Side-chain changes in a nanobody designed against a bacterial virulence factor domain-containing protein

Target sequence: MPQLITIYWRDIPSQVIAKHGRKSAKVRLSARFQEAIDKAAMRAGRQGSDEYLEDWRRAYEDCGPDLEEKANTRAQALETQFSDDELKRYVKAKGLTPEANPNNTLIKSIQKK

Starting nanobody (VHH) sequence: QVQLQESGGGLVQAGGSLRLSCAVSGSIFDIERYGWYRQAPGKQREFVASIYDNGGALYRDSVKGRFTISRDNAKNTVYLQMNSLKPEDTAVYYCNAREFSDDGDHPVGLYWGQGTQVTVSS

Structure prediction before any mutation:
């Protein structure tokens, strides 16, 4: 079964791999993602440590058979989702999904309950 | 597999300069980013600089303006030009490469050189 794999450091993506058996199609995200990961790791105090390695993760989902199309489509979606400003917010949050809008107060109130 | 070998370290007086080299060999096609790290005795290894496929670079604040990372793809070599050296720059300097991975227990591969000593005397 073909799988679409996204590689993240914490919540910042770095590449997309579409894979089926021995076949794969890899798409690297633009260098701004690699830079953001390094900045976030620096803020988190995790560069060069075992904890830095542990923060790398894979996300899997089933995909259709056109591996190159699926990888490229997902990569383009990620390039669009993560504007330069959005990546800065992730960096400030040490690589974790940030509280991106003024409605964060509502979310925090719900979690307290 | 990727092998990294640093060279160019040594003893230098404060205010002096050194140029570190990192010779890269092996299966380098999937390497997306090279970096320099350093570790002083009793301290954690810390980031110094990185260089990306687009030619961009990132520096720790304490070395910005004094250090320059660069690469020569024809020679498969990464450089760190260190100017205006200070005693606090004394450390073992490590070259590092980050490889994208498609399987295994580690989503990315990290390769390290053996390090080269830089000692800055006052």
């Amino acid at each position: 079964m073909p799988q679409l794999i996204t590689i993240y450091w914490r919540d910042i993506p770095s590449q997309v791999i579409a894979k089926h058996g021995r076949k794969s199609a890899k798409v690297r995200l633009s260098a701004r993602f690699q830079e953001a990961i390094d900045k976030a790791a620096m803020r988190a105090g995790r560069q060069g440590s075992d904890e830095y390695l542990e923060d790398w993760r894979r996300a899997y989902e089933d995909c259709g058979p056109d591996l190159e199309e699926k990888a490229n489509t997902r990569a383009q979606a990620l390039e669009t989702q993560f504007s330069d400003d959005e990546l800065k917010r992730y960096v400030k949050a040490k690589g974790l999904t940030p509280e991106a809008n003024p409605n964060n107060t509502l979310i925090k109130s719900i979690q307290k309950k | 597999q990727v092998q990294l070998q640093e060279s160019g370290g040594g003893l230098v007086q404060a205010g002096g300069s050194l140029r570190l080299s990192c010779a890269v060999s092996g299966s380098i096609f999937d390497i997306e980013r090279y970096g320099w790290y350093r570790q002083a005795p009793g301290k954690q290894r810390e980031f110094v600089a990185s260089i990306y496929d687009n030619g961009g670079a990132l520096y720790r604040d304490s070395v910005k303006g004094r250090f320059t990372i660069s690469r020569d793809n024809a020679k498969n070599t990464v450089y760190l030009q260190m100017n205006s050296l200070k005693p606090e720059d004394t450390a073992v300097y490590y070259c590092n490469a980050r490889e994208f991975s498609d399987d295994g227990d580690h989503p990315v591969g990290l390769y390290w050189g053996q390090g080269t000593q830089v000692t800055v005397s006052s």

The site has a helical part, including target Gln34, Glu35, Asp38, Lys39, Met42, Tyr52 and Leu53, and a strand part, including target Ile7, Ser14, Gln15, Lys26, Arg28 and Trp56 to Arg58. The binder's CDR2 loop lies against the helical part, while CDR1 and CDR3 touch both. Numbering is sequential along each chain and follows no antibody scheme. None of these binders has been made or tested; all structures and binding effects are predictions. Each variant is built on and compared with the parent, the best design up to that point.

The first variant combines R98H and F100H in CDR3. Binder Arg98 forms a salt bridge with target Asp38, hydrogen-bonds to target Gln34 and Tyr52, and rests on target Trp56. Binder Phe100 lies against target Ser14, Gln15 and Arg28. The predicted effect on binding is strongly unfavorable, and the starting design remains the parent. The variant has no reliable placement on the target. Histidine is shorter than arginine and more polar than phenylalanine, so either change could disturb the fit.

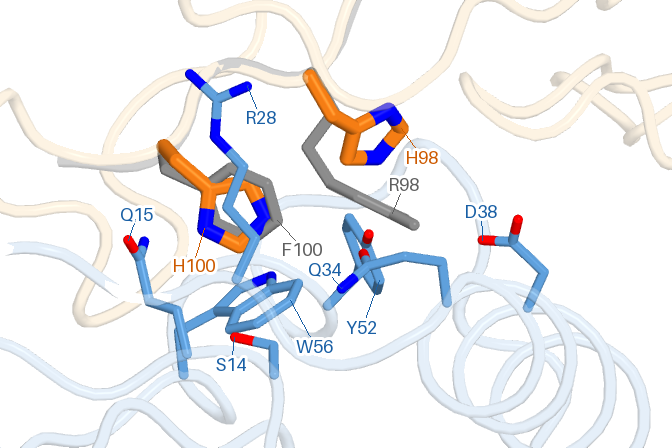
R98H and F100H laid onto the parent's pose near target Gln15, Arg28, Asp38 and Trp56, with old side chains gray, new ones orange and target residues blue. These views use one predicted model apiece and draw its polar contacts as dashes; a bond that most other predictions lack is treated as absent in the text.

D105P and L110M also alter CDR3. Binder Asp105 only grazes target Arg58, and binder Leu110 packs against target Tyr52 and Leu53. The variant's predicted affinity increases, and it becomes the parent. Pro105 stays at the edge of the interface, while Met110 keeps the contact with target Tyr52 but not Leu53. The contacts do not explain the gain, although proline may stiffen the loop in a useful shape.

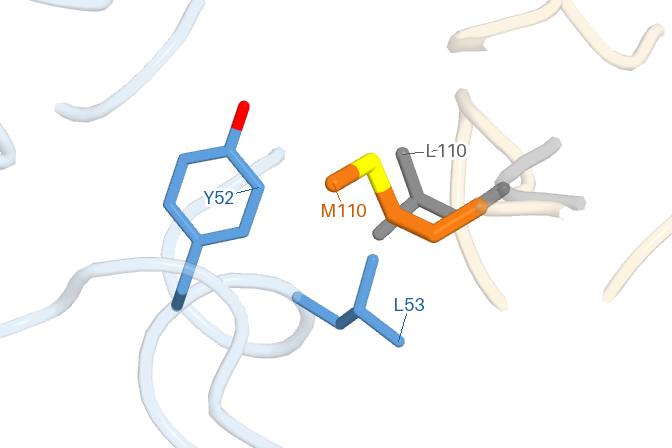
L110M beside target Tyr52 and Leu53.

R98W is paired with S101Q. Binder Arg98 engages target Asp38, Tyr52 and Trp56, and the backbone of binder Ser101 hydrogen-bonds to target Arg58. In terms of predicted binding, this is a large step backward, and the parent is kept. No dependable pose emerges. A rigid indole at position 98 may be too bulky beside the target's own aromatic rings, though Gln101 could share the blame.

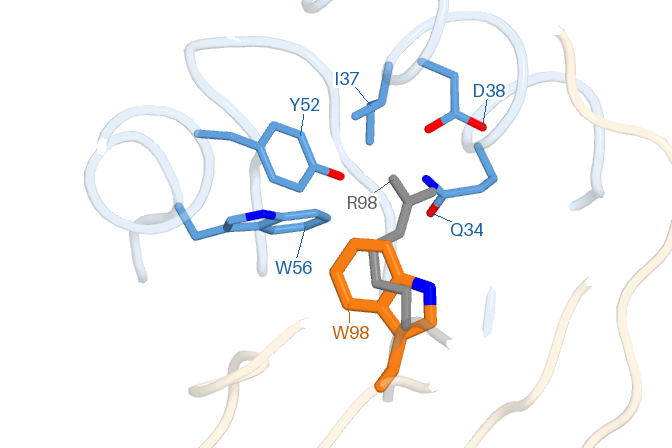
R98W among target Gln34, Asp38, Tyr52 and Trp56.

F100Y and S101L change adjacent residues. Binder Phe100 covers target Ser14, Gln15 and Arg28, while Ser101 holds target Arg58 through its backbone. Modelled binding moves upward, and both changes are carried forward. Tyr100 packs against target Ile7, Gln15 and Arg28 and hydrogen-bonds to both the side chain and backbone of Ser14. Leu101 keeps the backbone bond, and binder Glu32 leaves target Arg28. The added hydroxyl plausibly anchors the ring, but its effect is not separated from that of Leu101.

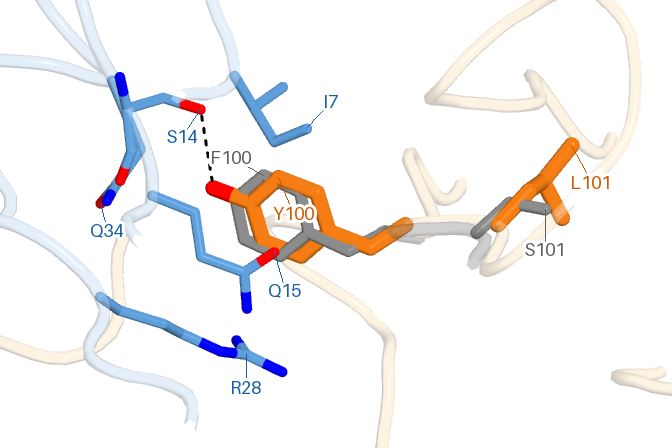
F100Y and S101L with target Ile7, Ser14, Gln15 and Arg28.

R33K and N54L fall in CDR1 and CDR2. Binder Arg33 forms a salt bridge with target Asp38, and binder Asn54 touches target Ala31. The computed effect on binding is strongly unfavorable, so neither change is retained. Lys33 still pairs with Asp38, and Leu54 shifts to target Ser30. Binder Asp30 gains a salt bridge with target Arg28, but the CDR1 backbone loses its hydrogen bonds to that residue, and binder Tyr100 loses its bond to the target Ser14 backbone. Preserving the charge at position 33 seems insufficient when the surrounding contacts rearrange.

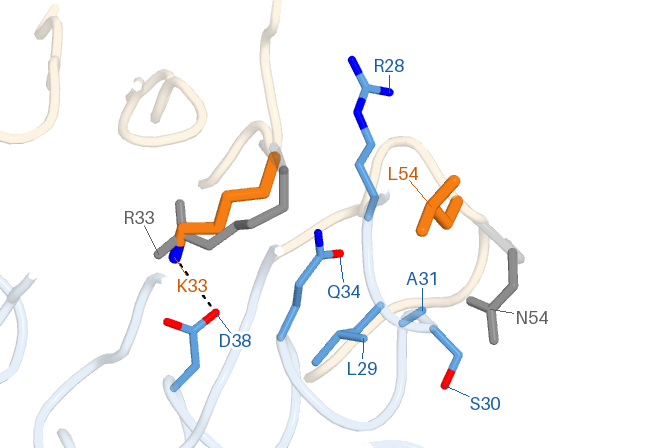
R33K and N54L near target Arg28, Ser30, Ala31 and Asp38.

R33T and L58Y replace the binder arginine that pairs with target Asp38 and the binder leucine that lies across target Asp38, Lys39 and Met42. Predicted affinity decreases sharply, and the parent stands. The complex cannot be modelled with confidence. Threonine cannot form the salt bridge, and tyrosine may crowd a helix surface that accommodates leucine.

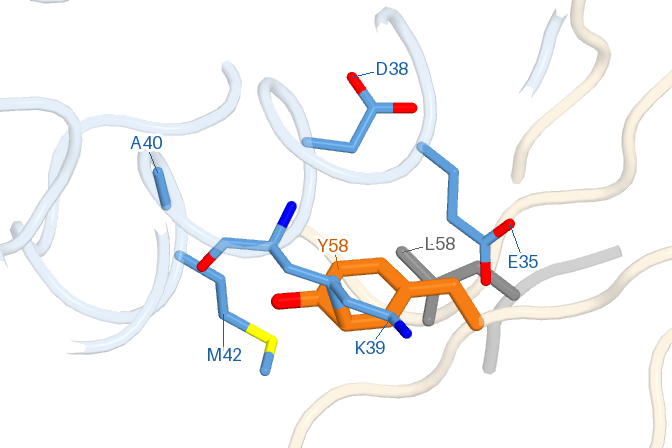
L58Y against target Asp38, Lys39 and Met42.

The next variant carries E32L and S50R. Binder Glu32 rests against target Gln34, and binder Ser50 makes only marginal contact with target Asp38. For predicted binding, the pair is a major setback and is discarded. This variant also lacks a trustworthy pose. Leucine puts a nonpolar group in polar surroundings, and arginine may not fit where serine sat, but both explanations are tentative.

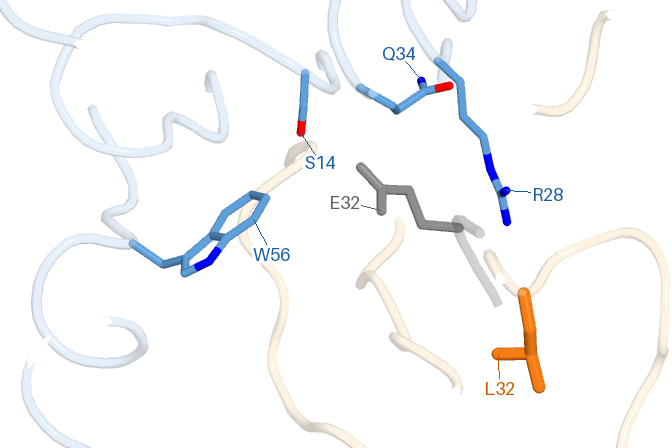
E32L laid onto the parent's pose near target Arg28, Gln34 and Trp56.

R98L and E99S return to CDR3. Binder Arg98 bridges to target Asp38, hydrogen-bonds to target Tyr52 and lies on target Trp56; binder Glu99 has no persistent target contact. Modelled binding rises, and this variant becomes the parent. Leu98 packs against target Tyr52 and Trp56, while Ser99 makes no lasting contact either. Binder Arg33 still pairs with target Asp38 and now also touches Gln34, while binder Phe47 and His106 lose contacts with target Gln47 and Glu54, respectively. The salt bridge from position 98 is therefore dispensable here. A compact aliphatic side chain probably suits the aromatic patch, although removing the charge at position 99 may also contribute.

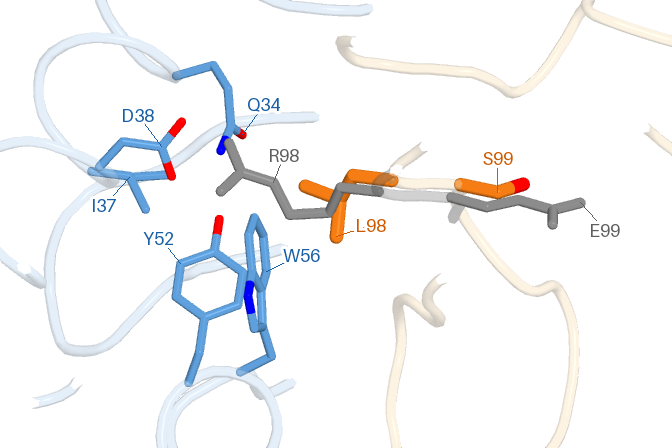
R98L and E99S with target Asp38, Tyr52 and Trp56.

Y52W and Y100F exchange aromatic residues. Binder Tyr52 packs along target Gln34, Glu35 and Asp38 and hydrogen-bonds to Asp38. Binder Tyr100 lies on target Ile7, Gln15 and Arg28 and bonds to Ser14. The predicted effect on binding is unfavorable, and both tyrosines stay. Trp52 keeps the bond to Asp38 but packs against target Gln34 and Trp56. Phe100 touches target Ile7, Gln15 and Trp56, with no bonds to Ser14. The binder framework gains contacts near target Gln47 as CDR1 loses contacts with target Arg28 and Gln34. The result is consistent with a useful hydroxyl at position 100, though the larger ring at position 52 may also shift the binder.

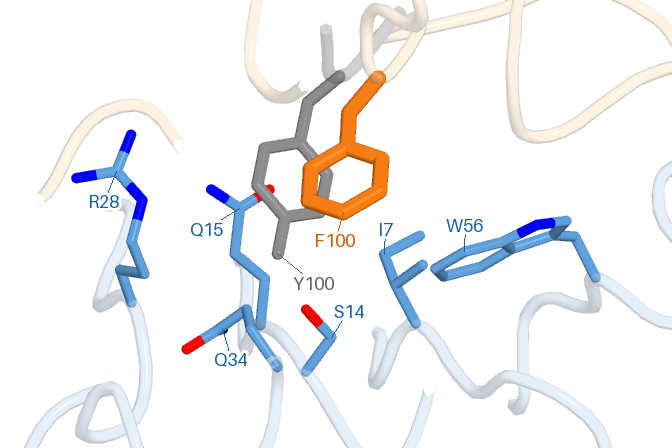
Y100F near target Ile7, Ser14, Gln15, Arg28 and Trp56.

F29S and I31V shrink side chains in CDR1. Binder Phe29 only brushes target Arg28, and binder Ile31 hydrogen-bonds to it through the backbone. Predicted affinity is roughly maintained, and the parent is not replaced. Ser29 and Val31 reproduce the same contacts, which suggests that these side chains contribute little directly to the interface.

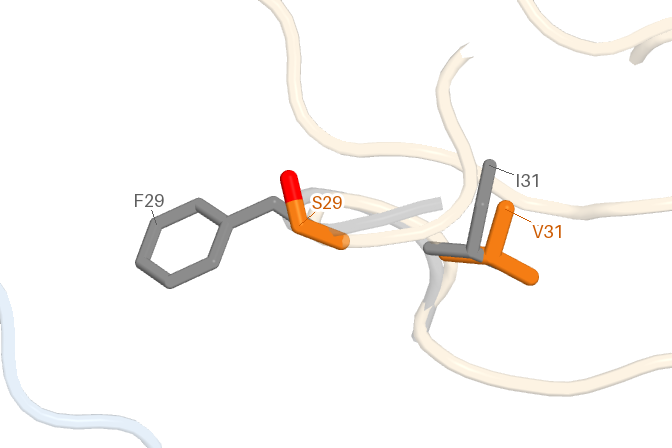
F29S and I31V, with no target residue close enough to be drawn.

D30F accompanies L58K. Binder Asp30 makes a glancing contact with target Lys26, while binder Leu58 covers target Asp38, Lys39 and Met42. In terms of computed binding, the variant falls far behind the parent and is dropped. Phe30 finds no stable partner, and Lys58 brings a positive charge close to target Lys39. Binder Ile31, Arg33 and Leu98 lose contacts with target Arg28, Gln34 and Trp56, respectively. Charge repulsion and lost nonpolar packing at position 58 are the likeliest causes.

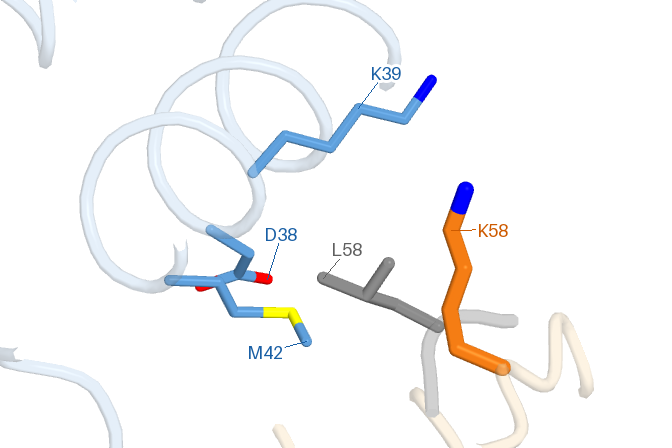
L58K beside target Asp38, Lys39 and Met42.

A57Y and V108L both add bulk. Binder Ala57 sits at the fringe of target Glu35, and binder Val108 packs against target Trp56. Modelled binding moves downward, leaving the parent in place. Tyr57 remains peripheral, and Leu108 has no consistent target contact. Binder Leu98 also loses Trp56, and binder His106 loses its backbone bond to target Arg58. The longer side chain at position 108 may displace CDR3 from the strand.

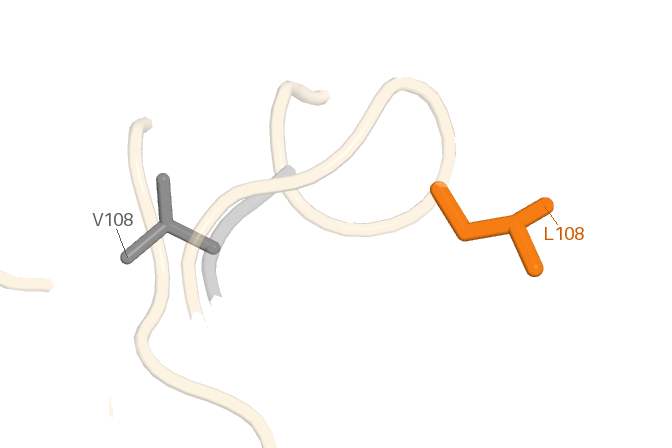
V108L with the old binder laid onto the new pose, where no target residue is close enough to be drawn.

L98M is combined with P105Y. Binder Leu98 lies against target Tyr52 and Trp56, and binder Pro105 is just within reach of target Arg58. The effect on binding is predicted to be unfavorable, and the changes are not adopted. Met98 and Tyr105 touch the same residues as their predecessors, but the backbone bond from binder His106 to target Arg58 disappears. Removing the neighboring proline may loosen the loop, although a cost from the more flexible methionine cannot be excluded.

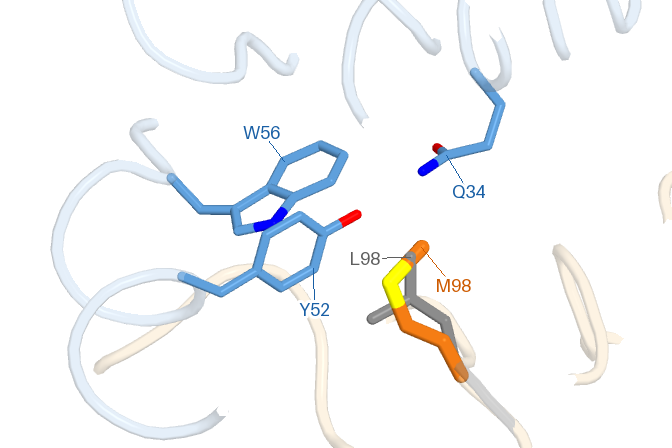
L98M with target Gln34, Tyr52 and Trp56.

R33M and Y100Q act on both parts of the site. Binder Arg33 touches target Gln34 and pairs with Asp38, while binder Tyr100 contacts target Ile7, Ser14, Gln15 and Arg28. Predicted affinity decreases steeply, and the parent is retained. Met33 still touches Gln34 and Asp38 but offers no charge, and Gln100 keeps only Gln15. Losing the salt bridge and the ring's packing and hydrogen bonds together probably accounts for the size of the decline.

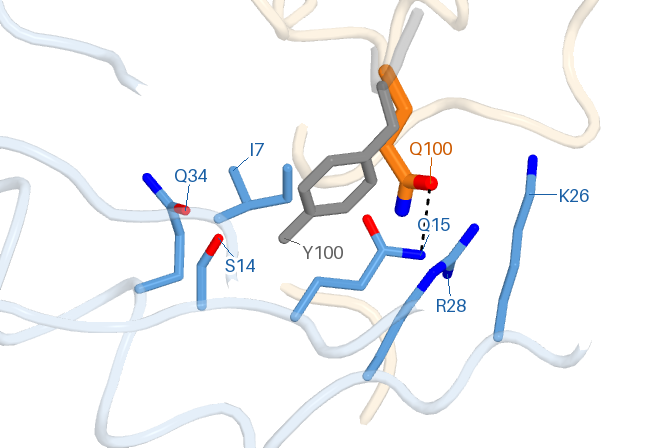
Y100Q near target Ile7, Ser14, Gln15 and Arg28.

Y100E and P107L alter residues that share target Ile7. Binder Tyr100 also contacts target Ser14, Gln15 and Arg28, and binder Pro107 rests on target Trp56, Arg57 and Arg58. For predicted binding, this is a step backward, and it is not carried forward. Glu100 forms a salt bridge with target Lys26, but binder Asp102 loses its own bridge to that lysine. Leu107 keeps Trp56 to Arg58, yet neither new residue packs on Ile7. Binder Leu98 and Leu101 also lose their holds on target Trp56 and Arg58. The new ion pair appears merely to replace an existing one, at the expense of packing.

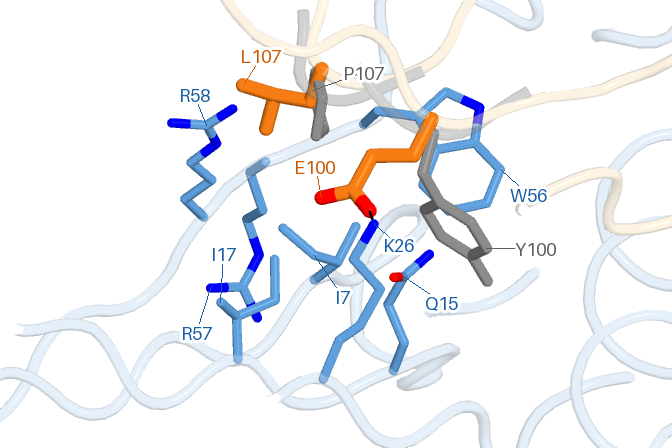
Y100E and P107L with target Ile7, Lys26, Trp56 and Arg58.

E32D and Y52R change binder Glu32, which touches target Gln34, and binder Tyr52, which lies along target Gln34, Glu35 and Asp38 and hydrogen-bonds to Asp38. Modelled binding moves sharply downward, and the parent is unchanged. Asp32 forms a salt bridge with target Arg28, and Arg52 forms one with target Asp38. However, binder Ile31 loses its backbone bond to Arg28, and binder Tyr100 trades its Arg28 packing and Ser14 side-chain bond for contacts with target Gln34 and Trp56. The added salt bridges seem to come at the cost of a better overall fit.

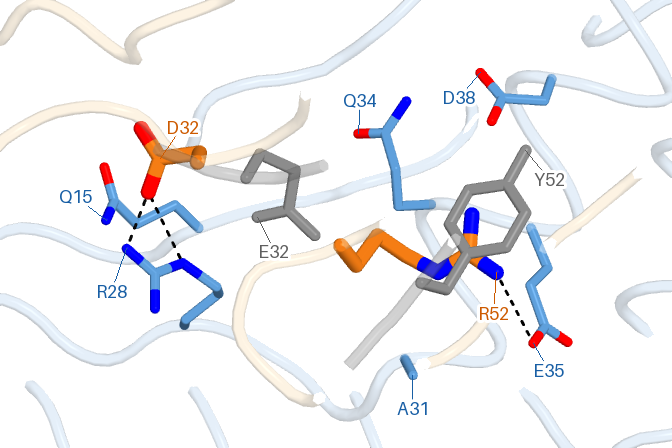
E32D and Y52R among target Arg28, Gln34, Glu35 and Asp38.

The best design carries R98L, E99S, F100Y, S101L, D105P and L110M, all in CDR3. It is predicted to bind far better than the starting design, and its interface is modelled with confidence.

Final sequence: QVQLQESGGGLVQAGGSLRLSCAVSGSIFDIERYGWYRQAPGKQREFVASIYDNGGALYRDSVKGRFTISRDNAKNTVYLQMNSLKPEDTAVYYCNALSYLDDGPHPVGMYWGQGTQVTVSS

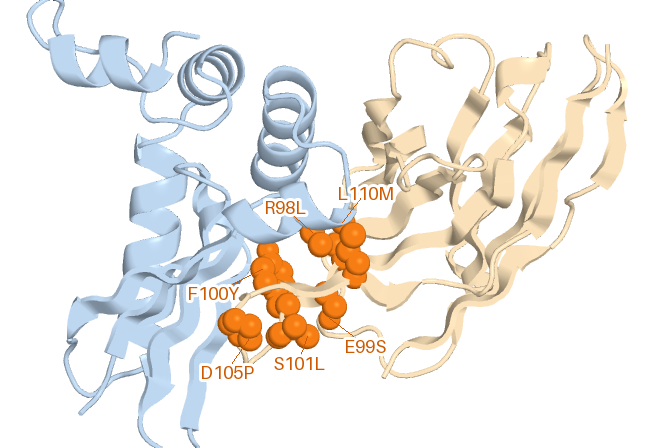
The whole final complex, with the target pale blue, the binder pale orange and side chains that differ from the start shown as orange spheres.

Because the changes were made in pairs, preferences at single positions are inferences. On the helical part of the site, the predictions favor binder Arg33 and Tyr52 engaging target Asp38, and a neutral, moderately sized binder Leu58 against target Lys39 and Met42. The aromatic patch of target Tyr52 and Trp56 appears to prefer aliphatic partners, supplied by binder Leu98, Val108 and Met110. On the strands, the predictions favor binder Tyr100, with its ring on target Ile7, Gln15 and Arg28 and its hydroxyl available to Ser14. They also favor a CDR3 shape, with prolines at positions 105 and 107, that keeps backbone hydrogen bonds to target Arg58 and binder Asp102 paired with target Lys26. Binder positions 29 and 31 tolerate smaller side chains. The predictions argue against rings at binder position 98, extra bulk at 58 or 108, positive charge beside target Lys39, replacement of Arg33 or Tyr100, and new salt bridges that displace existing packing and hydrogen bonds.